Designing an antibody against a Variovorax lipoprotein

The target is a putative periplasmic or secreted lipoprotein from an unclassified Variovorax, or possibly one domain of it: MNPDIQLRHDVFAQLNWDPAVNACDVDVRVTNGVVTLVGRVADEAQRAAAERAARRTEGLTTLLNGLTVRPAAVIAR

The starting antibody Fv has a heavy chain (HC) and a light chain (LC), each numbered sequentially: VH: QVQLQESGPGLVKPSETLSLTCAVSGYSVSDVLLAGWIRQPPGKGLEWIGSILFNGYTYYNPSLKSRVTISVDTSKNQFSLKLSSVTAADTAVYYCAGLTSDDPNRDNWGQGTLVTVSS VL: QSVLTQPPSVSAAPGQKVTISCSGSSSIIGGYPVSWYQQLPGTAPKRLIYDNNKRPSGIPDRFSGSKSGTSATLGITGLQTGDEADYYCGTLESSPSWVFGGGTKLEIK

In silico complex, binder last:
Amino acid sequence: MNPDIQLRHDVFAQLNWDPAVNACDVDVRVTNGVVTLVGRVADEAQRAAAERAARRTEGLTTLLNGLTVRPAAVIAR
Amino acid sequence: QVQLQESGPGLVKPSETLSLTCAVSGYSVSDVLLAGWIRQPPGKGLEWIGSILFNGYTYYNPSLKSRVTISVDTSKNQFSLKLSSVTAADTAVYYCAGLTSDDPNRDNWGQGTLVTVSS
Amino acid sequence: QSVLTQPPSVSAAPGQKVTISCSGSSSIIGGYPVSWYQQLPGTAPKRLIYDNNKRPSGIPDRFSGSKSGTSATLGITGLQTGDEADYYCGTLESSPSWVFGGGTKLEIK
Repeated sequence: MNPDIQLRHDVFAQLNWDPAVNACDVDVRVTNGVVTLVGRVADEAQRAAAERAARRTEGLTTLLNGLTVRPAAVIAR
Repeated sequence: QVQLQESGPGLVKPSETLSLTCAVSGYSVSDVLLAGWIRQPPGKGLEWIGSILFNGYTYYNPSLKSRVTISVDTSKNQFSLKLSSVTAADTAVYYCAGLTSDDPNRDNWGQGTLVTVSS
Repeated sequence: QSVLTQPPSVSAAPGQKVTISCSGSSSIIGGYPVSWYQQLPGTAPKRLIYDNNKRPSGIPDRFSGSKSGTSATLGITGLQTGDEADYYCGTLESSPSWVFGGGTKLEIK
């Protein structure tokens, strides 16, 4: 079995299990054991929470957080 | 094969802005997963300056954060570094480095360029 | 950021084996994958080891890495004069920061 496929599945499980994380627009890429989070989240707190959830994955080594905050979430503050 | 090449002035006066570019060849800058700038003062160790992720997010060394801007120019296939208000302490060899999406476990480094900050 | 500590220098004869240590906090060494970099004189650093103990394509198996607790170790066997270089441990932390140790100079005598 391809270990990248298993790692991707396990990261998704962590993101979906954590009630603090809205993973609706989050995808996970894995290449040669390097995990990349891609997509959009509502704010920086969600971006950080998604990273923390993903890092609980057993066997995770390298994680790059490519999540963006939606442009509408950065209104006049 | 991916190649990175730093360029810019070798001499910068105190209080001015150090400005460097990193030309990427053999690969589209749009497919670089992570790019960064690392410096090394003569005879000393490596110091990370900052990084830019493929989605445009930038991350800076907290000790330099107020003075650093890293950006990408897709039309020129380049990354850039600006470091403002330089002093003699900023004299170093400056490297750009990157991870490509097709082989993210092999890093790619430029040859480095010495920047001297002197009156 | 946490500091990664390496011995400033080590030395050995050709054909021998050396190890280079990298010490840090349990949150850094235990929490993030460790890489090792070789910097030959006058050149840019090159990654020798990633994910604690894996070699990128083209790196000979006489270079090895391990991690235990708060320490990581680079091992080099069959030392050659061309191995004379500076060696850095490093991690790629959260918020893709390259964190480097202070470096270890390997002298081949």

Every structure and binding effect described here is a computational prediction, not a measurement.

Is the HC P104→S/LC S94→D variant likely to gain or lose affinity? It is predicted to gain. In CDR-L3, LC S94 hydrogen-bonds to E51 on a target helix. Aspartate brings a like charge near that glutamate, but also forms a salt bridge with target R55. In CDR-H3, HC 104 gives up its contact with target T31 and V34, while HC S101 picks up T31. The salt bridge is a plausible cause, though this trial cannot separate the replacements. Both enter the baseline, the best design so far.

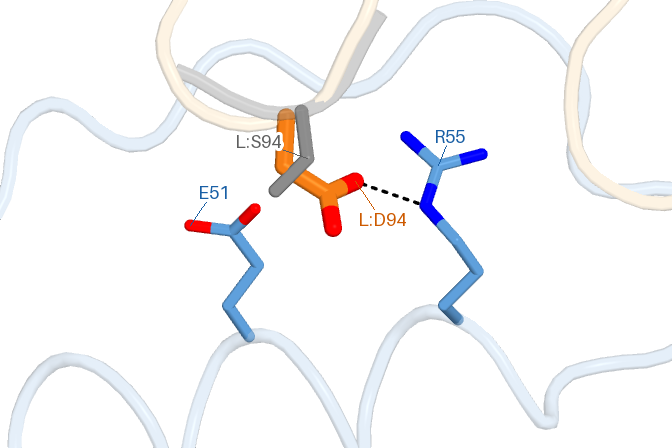
LC S94→D beside target E51 and R55, with the old side chain gray, the new one orange and target residues blue. Throughout, dashed lines are the polar contacts of just the one model drawn; the text counts only contacts that most of the models share.

Would HC L53→M count as an affinity-maturing change? Yes, affinity is predicted to rise. This CDR-H2 leucine rests against L64 on a target strand, and the longer, more flexible methionine reaches target N65 too. The wider contact may explain the gain, which comes even though the LC D94 salt bridge drops out of this model. Methionine joins the baseline.

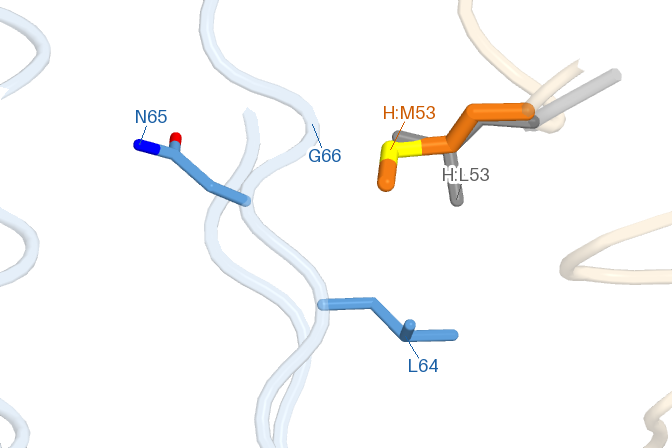
HC L53→M with target L64, N65 and G66.

Does HC L33→E/S101→N push affinity up or down? Far down, by prediction. In the baseline, HC L33 of CDR-H1 touches target L64, while HC S101 lies against target T31 and V34 and hydrogen-bonds through its backbone to N32. The variant cannot be placed reliably, so its contacts are unknown. A charge beside a hydrophobic patch may be costly, or asparagine may crowd the site. Neither is kept.

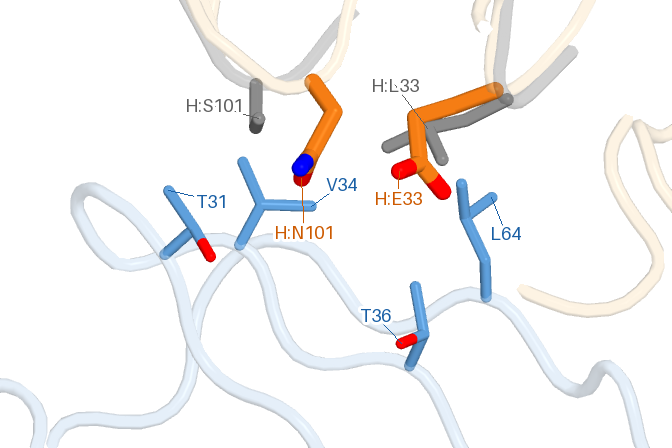
HC L33→E/S101→N laid onto the baseline pose, near target T31, V34, T36 and L64.

With HC S101→A alone, would the binder hold on more firmly? No, the modelled grip is about the same. Alanine preserves the contacts with target T31 and V34 and the backbone bond to N32, so the serine hydroxyl seems dispensable. The baseline retains serine.

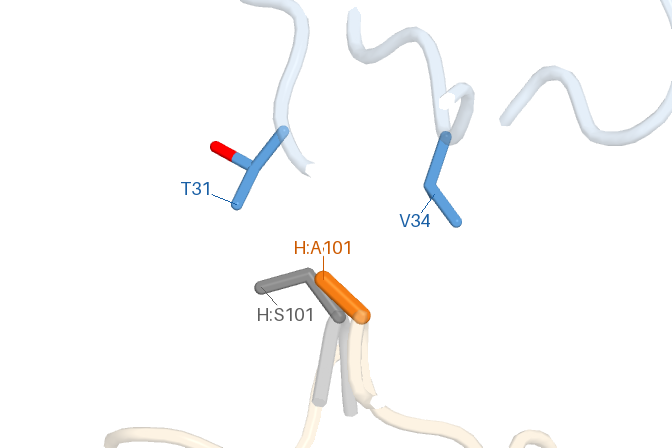
HC S101→A with target T31 and V34.

Does HC Y59→N weaken or strengthen the association? It is predicted to strengthen it. The CDR-H2 tyrosine hydrogen-bonds to target R47, whereas the shorter asparagine makes no lasting contact. Nearby, HC L33 moves from target L64 to V34, HC L34 takes up L64, and HC M53 reaches target G66 as HC F54 and N55 leave it. Removing the ring may let the loops settle differently, but the contacts give no clear explanation. The replacement is carried forward.

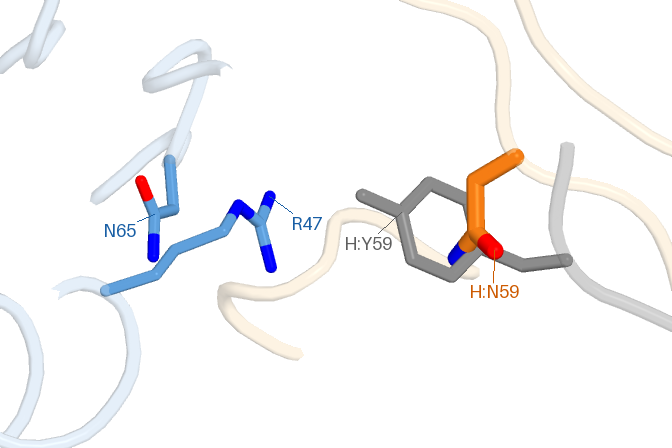
HC Y59→N with target R47 and N65.

Is the reversion HC S104→P likely to gain or lose affinity? Probably neither, as computed affinity holds. Serine by now hydrogen-bonds to the backbone of target N32, and proline trades that bond for contact with target N32 and V34. This hints that LC D94 drove the first trial's gain, although the background has since changed. Serine stays.

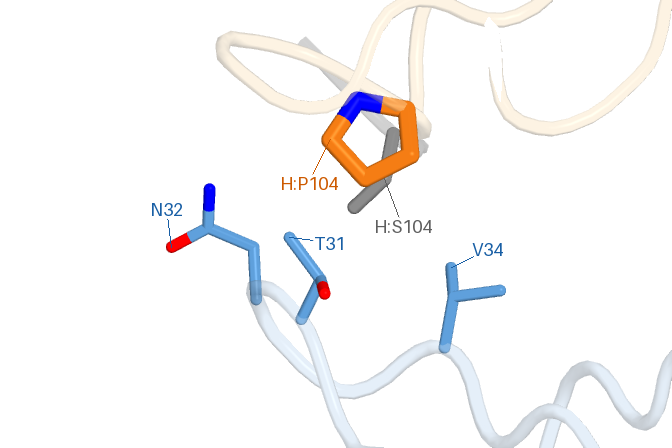
HC S104→P with target T31, N32 and V34.

Would LC Y32→W/D94→W mature affinity? No, predicted affinity erodes sharply. LC Y32, in CDR-L1, only grazes target R55. LC D94 again bridges to R55 in this baseline, touches target E51 and L63, and shares a backbone hydrogen bond with target N65. The variant has no dependable modelled position. Added bulk and lost charge are both possible causes, and the pair is dropped.

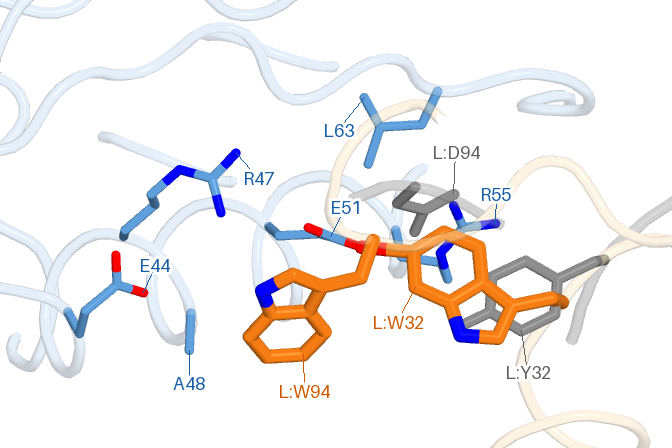
LC Y32→W/D94→W with target residues including R47, E51, R55 and L63.

Which way does HC Y57→N move affinity? Steeply down, in the model. This CDR-H2 tyrosine lies against target R47 and G66 and hydrogen-bonds to R47, while asparagine just brushes target R47 and L67. An aromatic ring with a polar tip suits arginine, and a short amide apparently cannot substitute. Tyrosine remains.

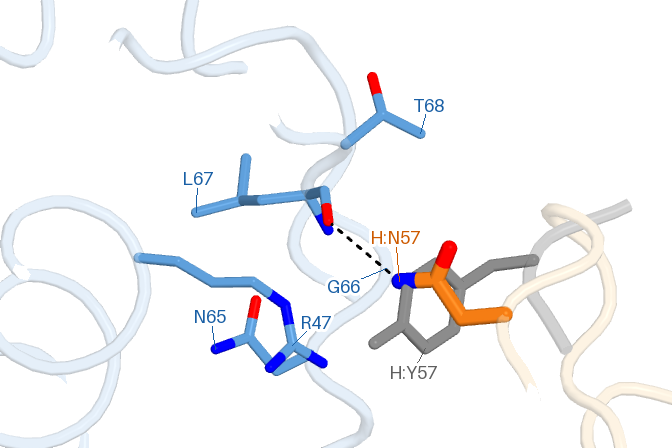
HC Y57→N with target R47, G66, L67 and T68.

Would HC L33→R/Y57→V/LC P33→T/D51→N give a firmer hold? No, a far looser one is expected, and the model finds no trustworthy arrangement. In the baseline, HC L33 touches target V34, HC Y57 holds target R47, and LC P33 and D51 meet T61 on a target loop. Given the previous trial, losing the tyrosine could be enough, but the others may contribute. None is adopted.

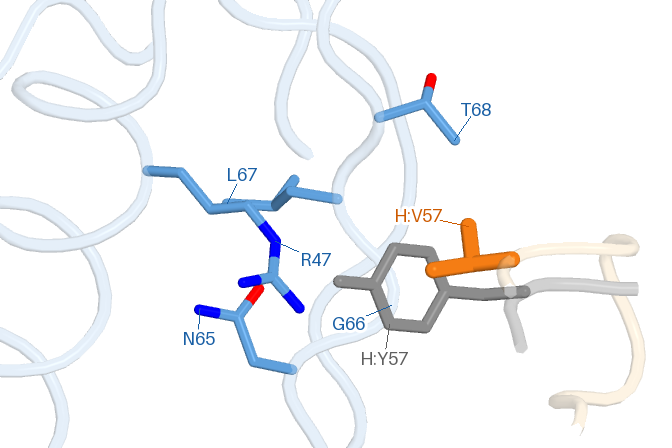
HC Y57→V with target R47, G66, L67 and T68.

Does LC D51→S/P96→I weaken or strengthen the association? It weakens it greatly, by prediction. LC D51 in CDR-L2 touches target T61, and LC P96 in CDR-L3 touches target L64; neither new residue keeps a stable contact. The hydrogen bond from HC Y57 to target R47 also disappears. Losing proline's rigidity might reshape the loop, though either replacement could be responsible. The baseline stands.

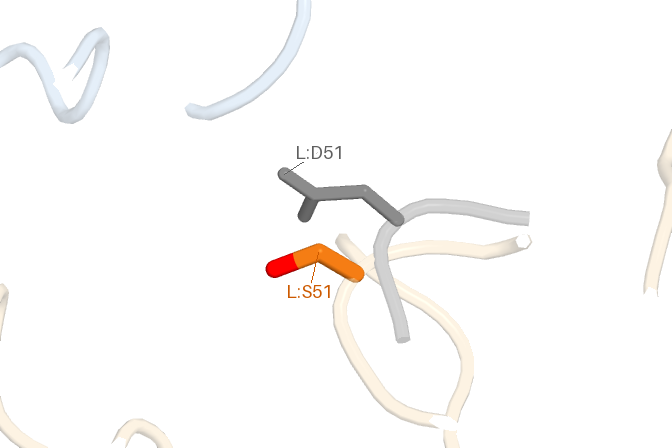
LC D51→S, with the old binder laid onto the new pose and no target residue near enough to draw.

Is HC M53→L/S101→G/S104→P/N105→G likely to gain or lose affinity? It is predicted to lose a great deal. HC L53 keeps target L64 but not N65 or G66. HC G101 retains the backbone bond to target N32 but loses T31, HC P104 only skims N32, and HC 105 has no steady contact either way. Since the proline alone makes little difference, the glycines are suspects, perhaps making CDR-H3 too flexible. All are discarded.

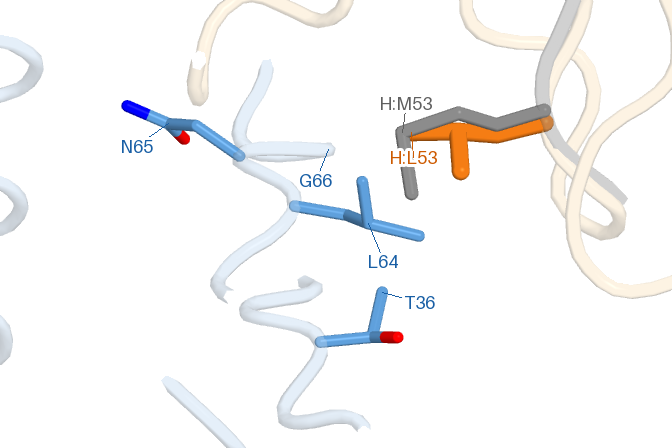
HC M53→L with target T36, L64, N65 and G66.

Would HC F54→T be an affinity-maturing change? No, computed affinity stays about flat. The CDR-H2 phenylalanine covers R29, T36 and V38 on the target's strands, and threonine loses those contacts at little apparent cost. A visible contact need not be an important one. Phenylalanine stays in the baseline.

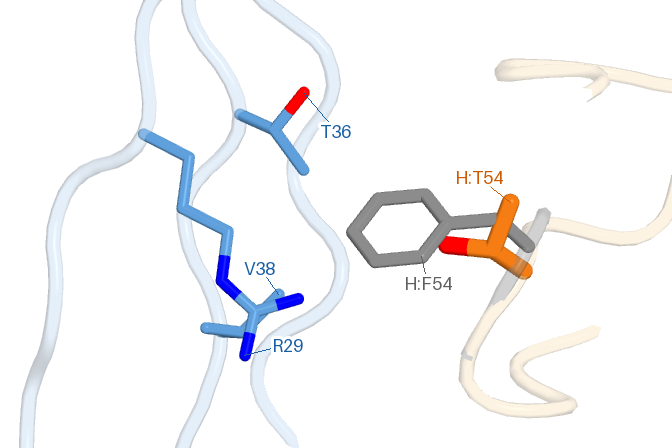
HC F54→T with target R29, T36 and V38.

Does LC D51→T send affinity up or down? Down, according to the prediction. Threonine touches target T61 just as aspartate does, so the local contact does not explain the loss. Farther off, HC M53 leaves target L64 and G66, and HC L33 slides from target V34 to L64, suggesting a shifted fit. Aspartate is retained.

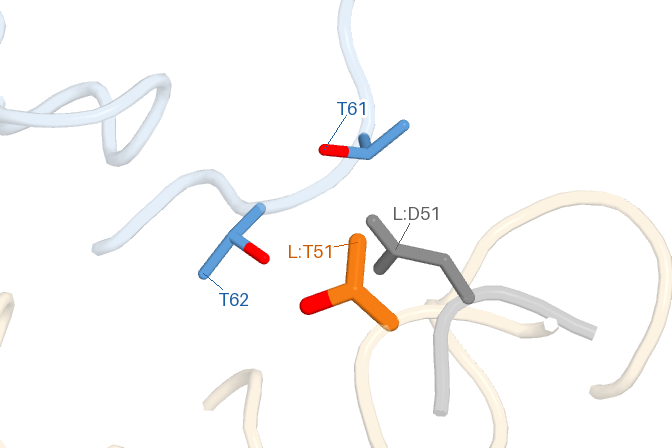
LC D51→T with target T61 and T62.

With HC Y57→W/LC S95→G, would the binder grip more firmly? No, much less firmly in the model. Tryptophan still lies against target R47, but loses tyrosine's hydrogen bond to it and the contact with target G66. In CDR-L3, the backbone bond from LC 95 to R47 also goes. Both chains thus loosen their modelled hold on the same arginine, a plausible reason for the drop. Neither replacement is kept.

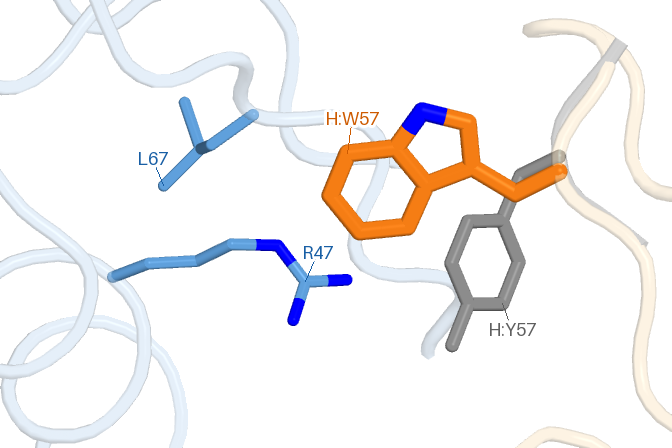
HC Y57→W with target R47 and L67, the old binder laid onto the new pose.

Does HC M53→L/T100→V/S101→A/LC E93→L weaken or strengthen the association? It is predicted to strengthen it. HC L53 keeps target L64 and exchanges N65 and G66 for T36, while HC A101 preserves serine's contacts. HC 100 has no lasting contact before or after, and LC 93 still only grazes target L63. In CDR-L1, LC Y32 now rests on target R55 and the backbone of LC G31 hydrogen-bonds to it. Methionine beat leucine earlier and alanine alone was neutral, so HC V100 or LC L93 may help indirectly, though neither is tested alone. The whole set becomes the baseline.

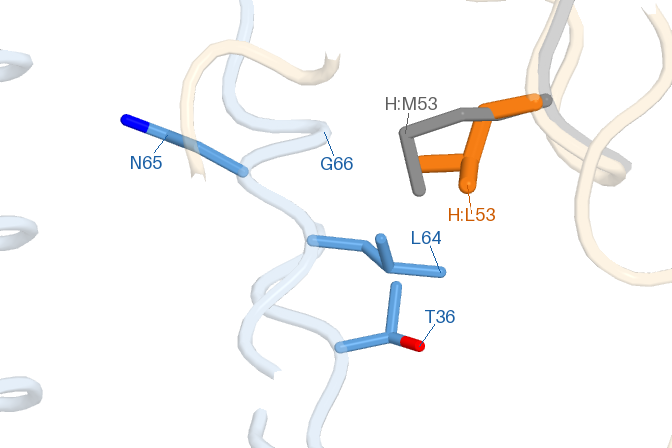
HC M53→L with target T36, L64, N65 and G66.

Is LC D94→M likely to gain or lose affinity? A large loss is predicted. Methionine touches target E51, R55 and L63 and keeps the backbone bond to N65, but cannot form the salt bridge. Pairing with R55 therefore seems to outweigh any repulsion from E51. Aspartate stays.

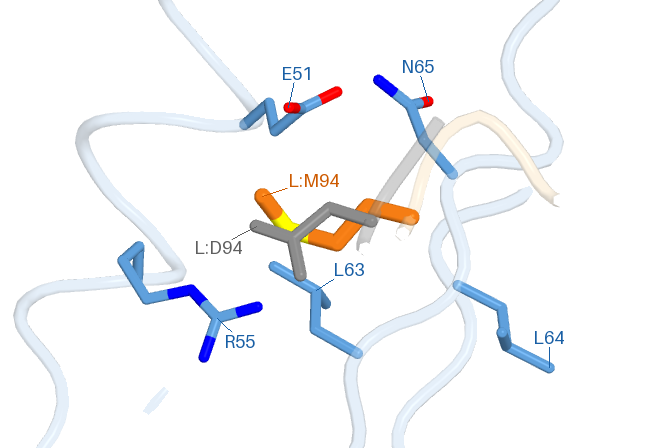
LC D94→M with target E51, R55, L63, L64 and N65.

The best design overall carries HC Y59→N/T100→V/S101→A/P104→S/LC E93→L/S94→D. Its interface is confidently modelled, and it is predicted to bind far better than the start: VH: QVQLQESGPGLVKPSETLSLTCAVSGYSVSDVLLAGWIRQPPGKGLEWIGSILFNGYTNYNPSLKSRVTISVDTSKNQFSLKLSSVTAADTAVYYCAGLVADDSNRDNWGQGTLVTVSS VL: QSVLTQPPSVSAAPGQKVTISCSGSSSIIGGYPVSWYQQLPGTAPKRLIYDNNKRPSGIPDRFSGSKSGTSATLGITGLQTGDEADYYCGTLLDSPSWVFGGGTKLEIK

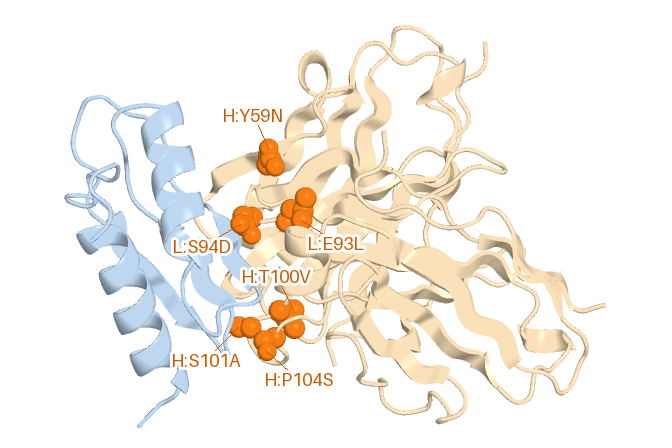
The final complex, with the target pale blue, the binder pale orange and side chains that differ from the start as orange spheres.

The predictions favor a binder that engages the target's helical arginines: aspartate at LC 94 for R55, and tyrosine at HC 57, supported by the LC S95 backbone, for R47. Against the target's strands they favor hydrophobic side chains, with leucine at HC 33 near V34 and leucine or methionine at HC 53 on L64. A small serine or alanine at HC 101 suits target T31 and N32. Aspartate is preferred at LC 51 and asparagine over tyrosine at HC 59, while HC 54 and HC 104 tolerate the alternatives tried.

They disfavor removing the charge at LC 94, replacing HC Y57, or putting threonine at LC 51. Charges at HC 33, extra glycines in the CDR3 loops and loss of LC P96 also look risky, though these appear only in combination with other replacements.